Interviewer: A methionine sits among basic residues at this site on the DUF1667 domain-containing protein from Eubacteriales. What should a binder offer such a surface?

Target: MEKKELICVGCPLGCVVNVELEEGVIKNISGYSCKRGVTYAQKEITNPARIVTSTIKVEGGEKPLVSVKTKQNVPKNSIFQCMDDIRNVVARAPITAGDVLIENVAETGVEVVATKDVGIDVGTST

Starting 75-residue minibinder: SSSLEKAMALGDKYAMENLLNSVFQFLDLAPGLKVTEDDLKEAIRDHGKILKISEEATEIVIEEMVKLFRKVKSQ

Co-folded model of the target and the binder:
Amino acid sequence: MEKKELICVGCPLGCVVNVELEEGVIKNISGYSCKRGVTYAQKEITNPARIVTSTIKVEGGEKPLVSVKTKQNVPKNSIFQCMDDIRNVVARAPITAGDVLIENVAETGVEVVATKDVGIDVGTST
Amino acid sequence: SSSLEKAMALGDKYAMENLLNSVFQFLDLAPGLKVTEDDLKEAIRDHGKILKISEEATEIVIEEMVKLFRKVKSQ
């Protein structure tokens, strides 16, 4: 019998949800205050992965920063490396939402994409 | 305790740490860049939605990070 303790993110109370597992199968979920806690615990146990977001510097753009995210979930154990890889990237305008900025973040096989457009900065060289 | 500690207690540890690290990356890059308070708020809201963080926790983070952004800009 394996027990896991999770903090639900779908509820302002931040309920501690207890999950009991036997041979990787969920046997019991308790401690939740609403049905969102059950859904969260089921997803967390069966899909221990996350989307990662961050901000990177943009060179030559109308805005100097752009928000990015992993295109797919990455393993929880890779989150720190994902954030570290992303913080070292500098993108160059123009950027379109969905553009791939990292092809294989933290060796996960997952792409990092821009979430917003950033156009080219104009009005230099006068 | 601070409002930021309260927000951390409301959410998934990994999602909240990611949100805060992303915001700190924004703030770390902001000196010398032309970014506004509205840019910061928009980024935090977008990241919160992506990370499935409650609107309540997201707004607490906005309030605290805007205070920090203003303090940095006033120096």

Designer: The structures and outcomes that address this are computed, not measured, and judged where the chains meet. The binder's second and third helices lie against the target's Met83 and its strands around Thr53 and Leu65. Each design changes the parent sequence, meaning the best binder so far.

Interviewer: What happens with serine in place of both Ala9 and Ala43?

Designer: Predicted affinity is essentially unchanged, so the parent sequence stays. Position 9 has no steady contact either way, and Ser43 only grazes the target's Thr55 and Ser67.

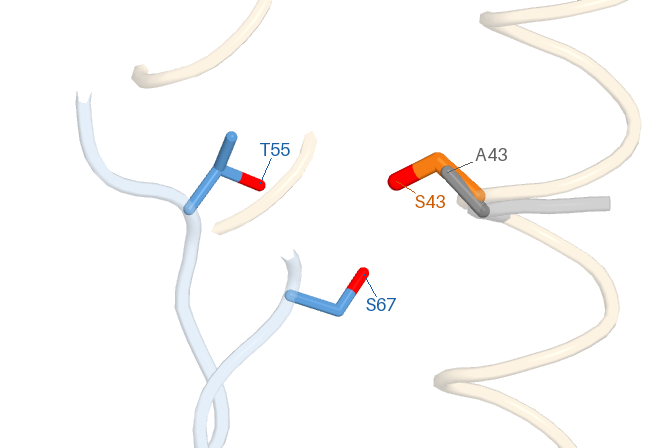
Serine in place of Ala43 near Thr55 and Ser67, with the old side chain gray, the new one orange and target residues blue. Dashes in these pictures mark polar contacts in a single prediction; some don't hold up in repeat predictions, and the text doesn't count them.

Interviewer: And aspartate in place of Tyr14, with tyrosine in place of Asp28?

Designer: That is a predicted gain, and both enter the parent sequence. Tyr14 merely rests against the target's Lys76, whereas Asp14 adds a salt bridge to it. Position 28 makes no steady contact, so charge pairing is the likelier cause, though neither change appears alone.

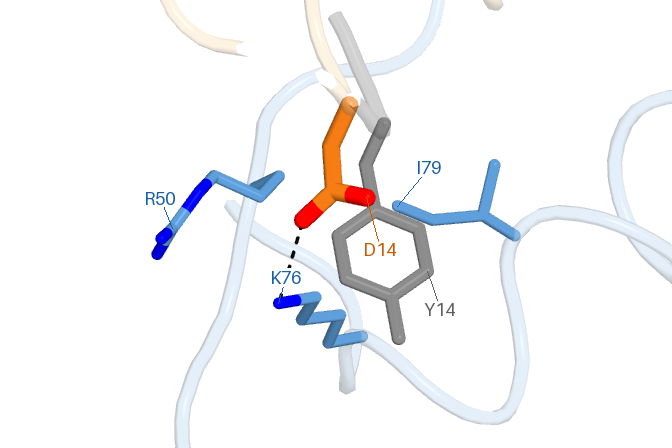
Aspartate in place of Tyr14, with the target's Arg50, Lys76 and Ile79.

Interviewer: What about lysine in place of Ser22 and aspartate in place of Glu42?

Designer: The predicted loss is large, with no reliable binding pose. Ser22 sits against the target's Ser54, where lysine may not fit. Glu42 only brushes the target's Lys116.

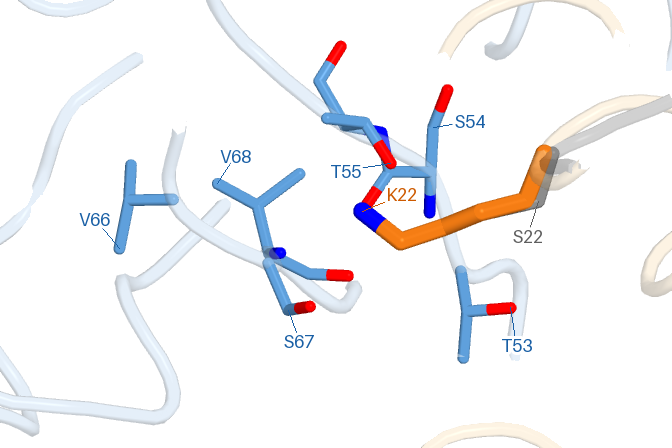
Lysine in place of Ser22, overlaid on the earlier pose, near the target's Thr53, Ser54 and Thr55.

Interviewer: Take glutamine in place of Asp12, arginine in place of Leu29, tyrosine in place of Leu33 and serine in place of Asp46.

Designer: Predicted affinity decreases sharply, and the binder's placement is uncertain. Both leucines cover the target's Leu65, so losing that nonpolar packing may matter. Asp46's hydrogen bond to the target's Thr115 is also at stake.

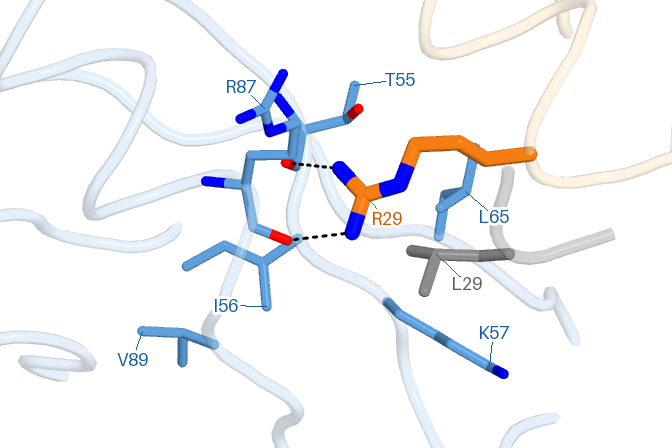
Arginine in place of Leu29, with the target's Ile56, Lys57 and Leu65.

Interviewer: How does histidine in place of Ser22 fare, with glutamate in place of Asp39?

Designer: It is predicted to destabilize the complex severely, leaving no trustworthy pose. Glutamate keeps the charge that pairs Asp39 with the target's Lys63, so I suspect crowding by histidine at the target's Ser54.

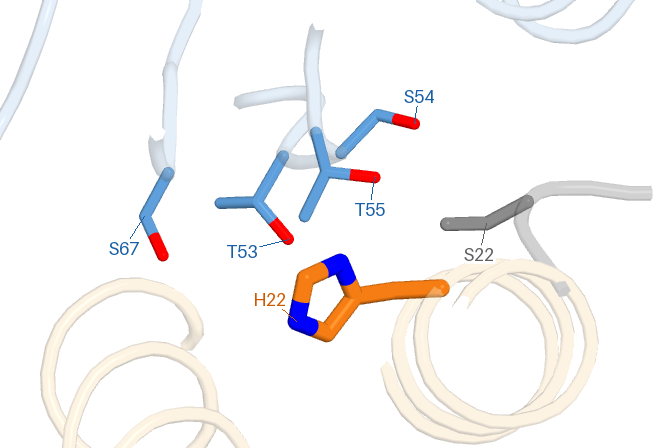
Histidine in place of Ser22, with the target's Thr53, Ser54, Thr55 and Ser67.

Interviewer: Consider arginine in place of Ser22, tyrosine in place of Asp46, and phenylalanine in place of both Leu29 and Leu51.

Designer: The modelled interaction gets far weaker, with no settled arrangement. All four enlarge side chains already touching the target, at Ser54, Thr115, Leu65 and Thr53. Excess bulk is plausible, but no single change can be blamed.

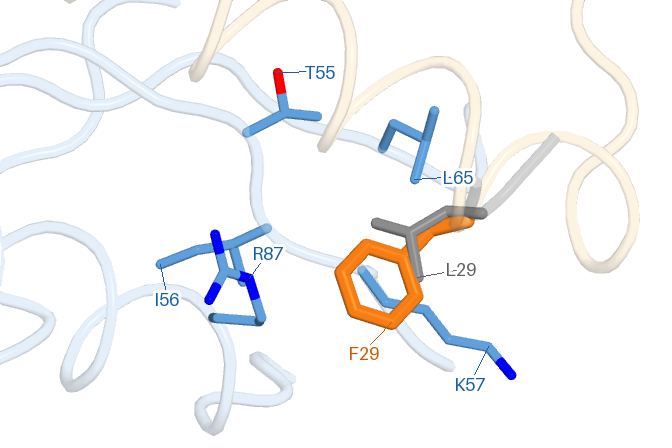
Phenylalanine in place of Leu29, overlaid on the earlier pose, near the target's Thr55, Ile56 and Leu65.

Interviewer: What of valine in place of Asp14 and histidine in place of Phe26?

Designer: They bring a large predicted loss. Val14 touches the target's Arg50 and Lys76 but cannot form a salt bridge. The more polar His26 keeps Phe26's contact with the target's Leu65 and loses the one with Thr55.

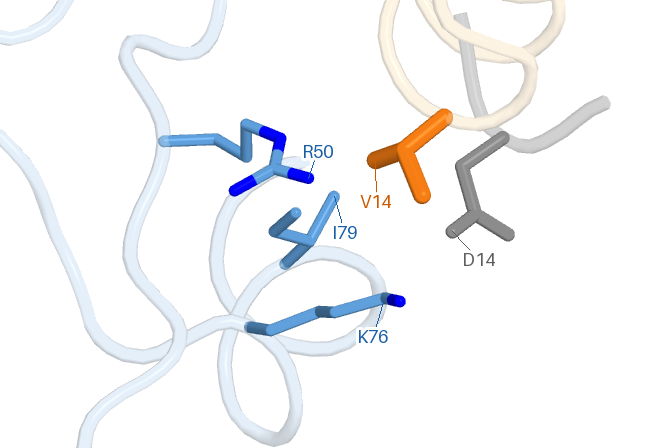
Valine in place of Asp14, with the target's Arg50, Lys76 and Ile79.

Interviewer: Suppose we have phenylalanine in place of Asp12, threonine in place of Asp14, isoleucine in place of Phe26 and glycine in place of Asp39.

Designer: Predicted affinity decreases steeply, and no dependable pose emerges. Three acids disappear, including the partners of the target's Lys76 and Lys63, probably a poor match for this basic surface. The ring against its Leu65 goes too.

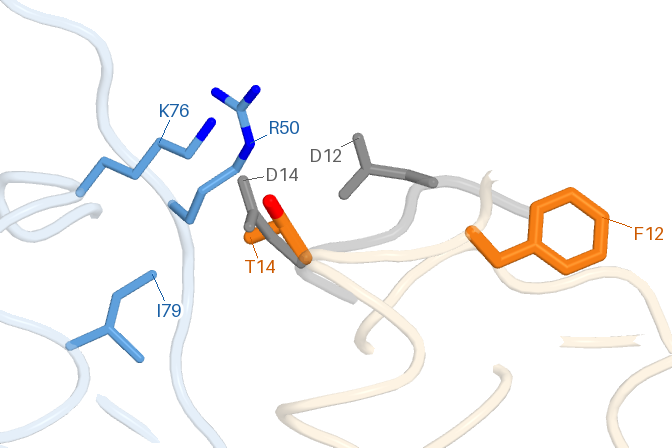
Threonine in place of Asp14 and phenylalanine in place of Asp12, overlaid on the earlier pose, near the target's Arg50, Lys76 and Ile79.

Interviewer: And glutamine in place of Asn18, with glutamate in place of Leu51?

Designer: The complex is predicted to be much less stable, its geometry unresolved. Asn18 hydrogen-bonds to the backbone of the target's Thr53, and Leu51 lies against that residue. Glutamine may misplace the amide, while glutamate may bury a charge.

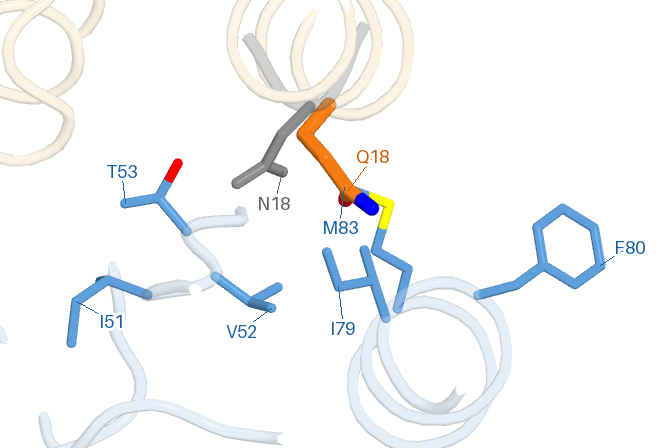
Glutamine in place of Asn18, overlaid on the earlier pose, near the target's Val52, Thr53 and Met83.

Interviewer: What follows from isoleucine in place of Asn21 and tyrosine in place of Leu33?

Designer: A much weaker modelled interaction. Ile21 still meets the target's Met83. Tyr33 gains a hydrogen bond to the target's Lys57 but leaves Leu65, and contacts with Val52, Thr55 and Ser67 lapse elsewhere. The new bond apparently cannot repay the lost packing.

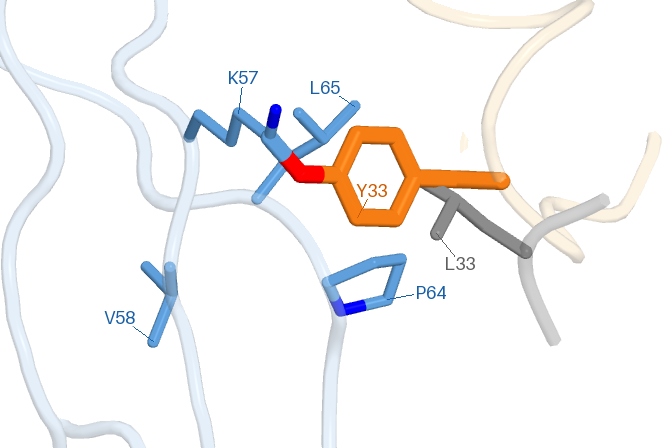
Tyrosine in place of Leu33, with the target's Lys57, Pro64 and Leu65.

Interviewer: How about arginine in place of Asp14 and leucine in place of Glu42?

Designer: Predicted affinity decreases greatly. Arg14 trades a salt bridge for a positive charge beside the target's Arg50 and Lys76, which probably repel it. Leu42 gives up only a faint contact with the target's Lys116.

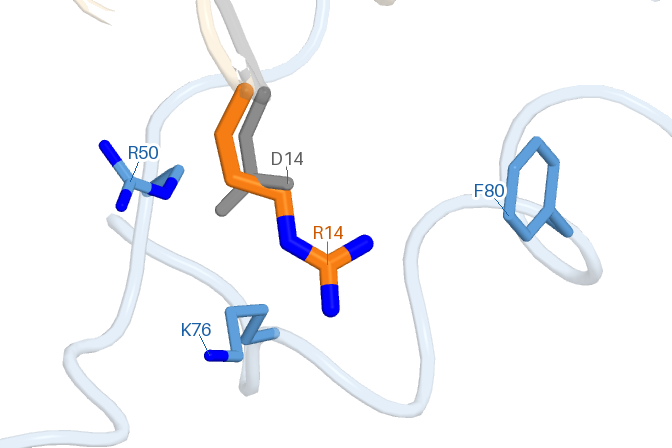
Arginine in place of Asp14, with the target's Arg50, Lys76 and Phe80.

Interviewer: And glutamate in place of both Asn18 and Leu29?

Designer: The pair is predicted to destabilize the complex strongly. Glu18 abandons the backbone bond to the target's Thr53 and lies against Arg50 and Ile79. Glu29 forms a salt bridge with the target's Lys57 but still touches Leu65. Charges against those nonpolar side chains are probably costly.

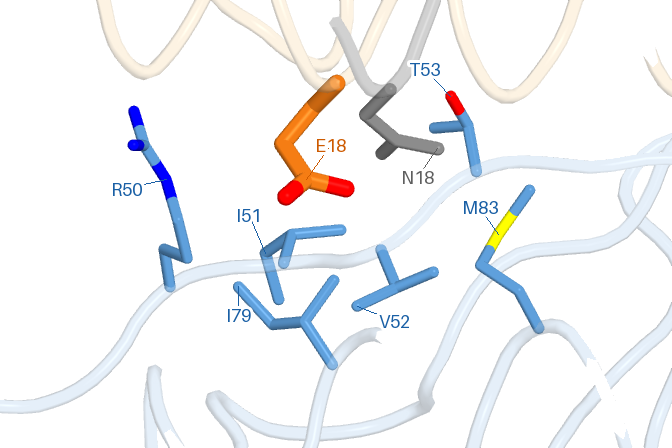
Glutamate in place of Asn18, with the target's Arg50, Thr53, Ile79 and Met83.

Interviewer: What about serine in place of Ala15 and methionine in place of Ala43?

Designer: The modelled interaction gets stronger, and this becomes the parent sequence. Ser15 just reaches the target's Arg50, and Met43 skims its Thr55 and Ser67, which explains little. The binder's Asn18 and Ser22 gain hydrogen bonds to the target's Thr53 while some others lapse, suggesting a subtle reseating.

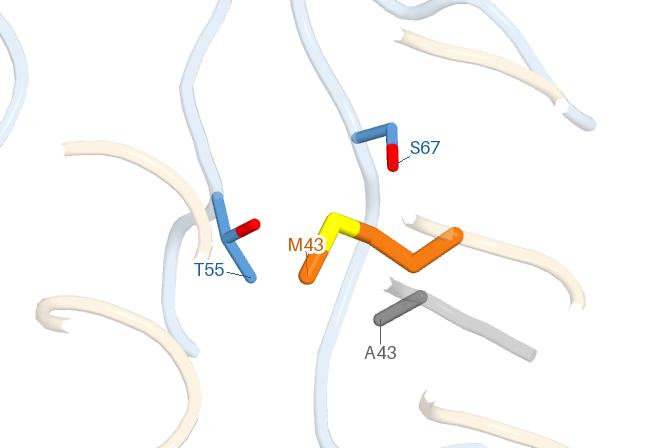
Methionine in place of Ala43, with the target's Thr55 and Ser67.

Interviewer: Take glutamine in place of Ser15, glutamate in place of both Gln25 and Asp39, and arginine in place of Glu42.

Designer: The predicted loss is severe, without a credible pose. In the parent sequence, Glu42 now pairs with the target's Lys116, which would likely repel arginine. Glu25 also puts a charge where glutamine nestles against the target's Thr55.

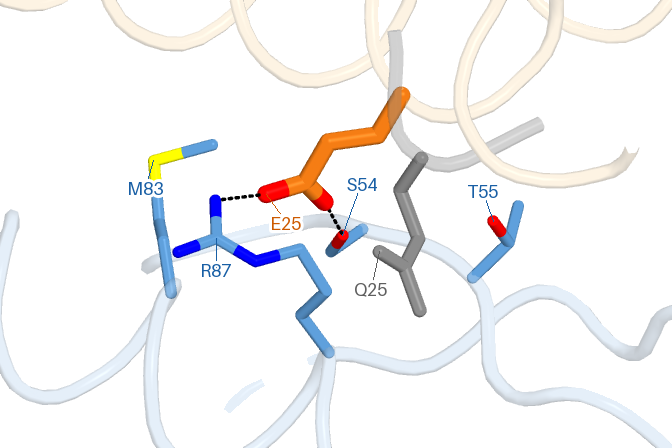
Glutamate in place of Gln25, with the target's Ser54, Thr55, Met83 and Arg87.

Interviewer: What comes of leucine in place of Asn18, aspartate in place of Phe24, phenylalanine in place of Leu40 and asparagine in place of Ser54?

Designer: Predicted affinity increases, and the parent sequence takes all four. Leu18 gives up hydrogen bonds to the target's Thr53 and rests on Arg50 and Ile79, as glutamate does, but with a nonpolar side chain that should suit isoleucine better. Asp24 makes a new salt bridge to the target's Arg87, and Asp14 gains one to Arg50. Binder positions 40 and 54 make no steady contact. The credit cannot be divided.

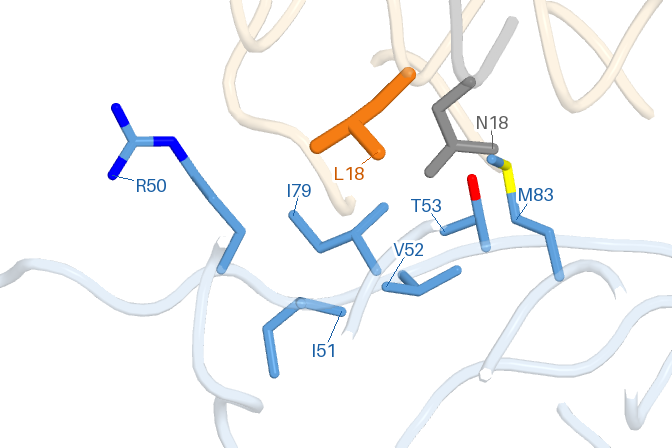
Leucine in place of Asn18, with the target's Arg50, Thr53, Ile79 and Met83.

Interviewer: And serine in place of Gln25, with glutamine in place of Glu42?

Designer: That is a predicted loss, so the parent sequence stands. Gln25 hydrogen-bonds to the backbone of the target's Thr55 and to Arg87, whereas the shorter serine bonds only to the target's Ser54. Neutral Gln42 forfeits the salt bridge to the target's Lys116.

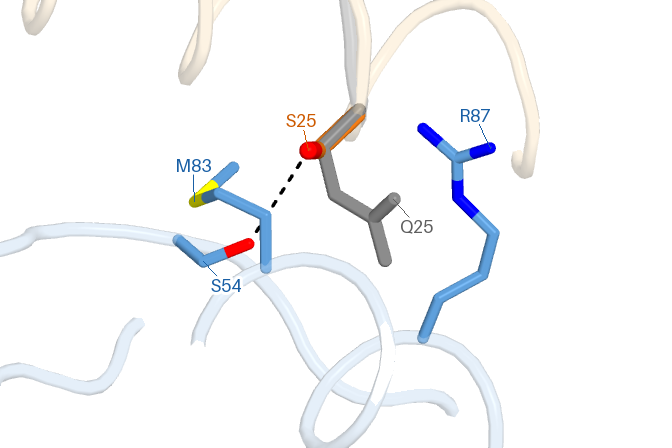
Serine in place of Gln25, with the old binder overlaid on the new pose, near the target's Ser54, Met83 and Arg87.

Interviewer: Which design comes out best overall?

Designer: The one that introduces Leu18 and Asp24, with a confidently modelled interface and a large predicted gain over the start.

Final binder: SSSLEKAMALGDKDSMELLLNSVDQFLYLAPGLKVTEDDFKEMIRDHGKILKINEEATEIVIEEMVKLFRKVKSQ

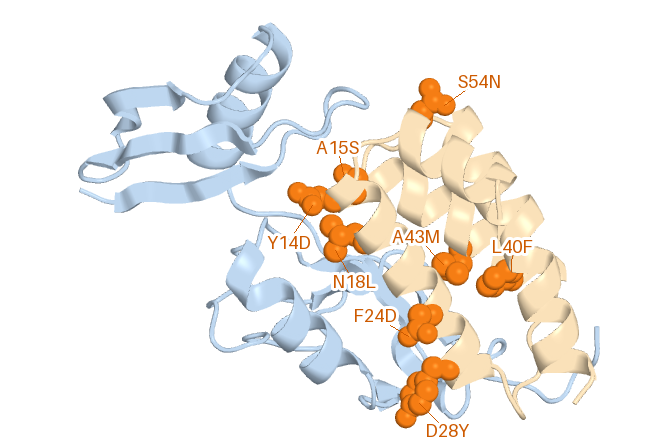
The final complex, with the target pale blue, the binder pale orange and side chains that differ from the start as orange spheres.

Interviewer: So what does this target want from a binder?

Designer: The predictions favor acids facing its basic residues: Asp14 at Arg50 and Lys76, Asp24 at Arg87, Asp39 at Lys63, and Glu42 and Asp46 at Lys116. They favor nonpolar packing, with Leu18 on the target's Ile79, and Phe26, Leu29, Leu33 and Val35 around its Leu65. Along the target's strands, they favor a small Ser22 bonding to Thr53, a Gln25 long enough to bridge Thr55 and Arg87, and His47 bonding to Ser67.

Since the changes come in groups, the warnings are inferences: avoid bulk at binder position 22, positive charge at 14 or 42, and polar replacements in the cluster over the target's Leu65.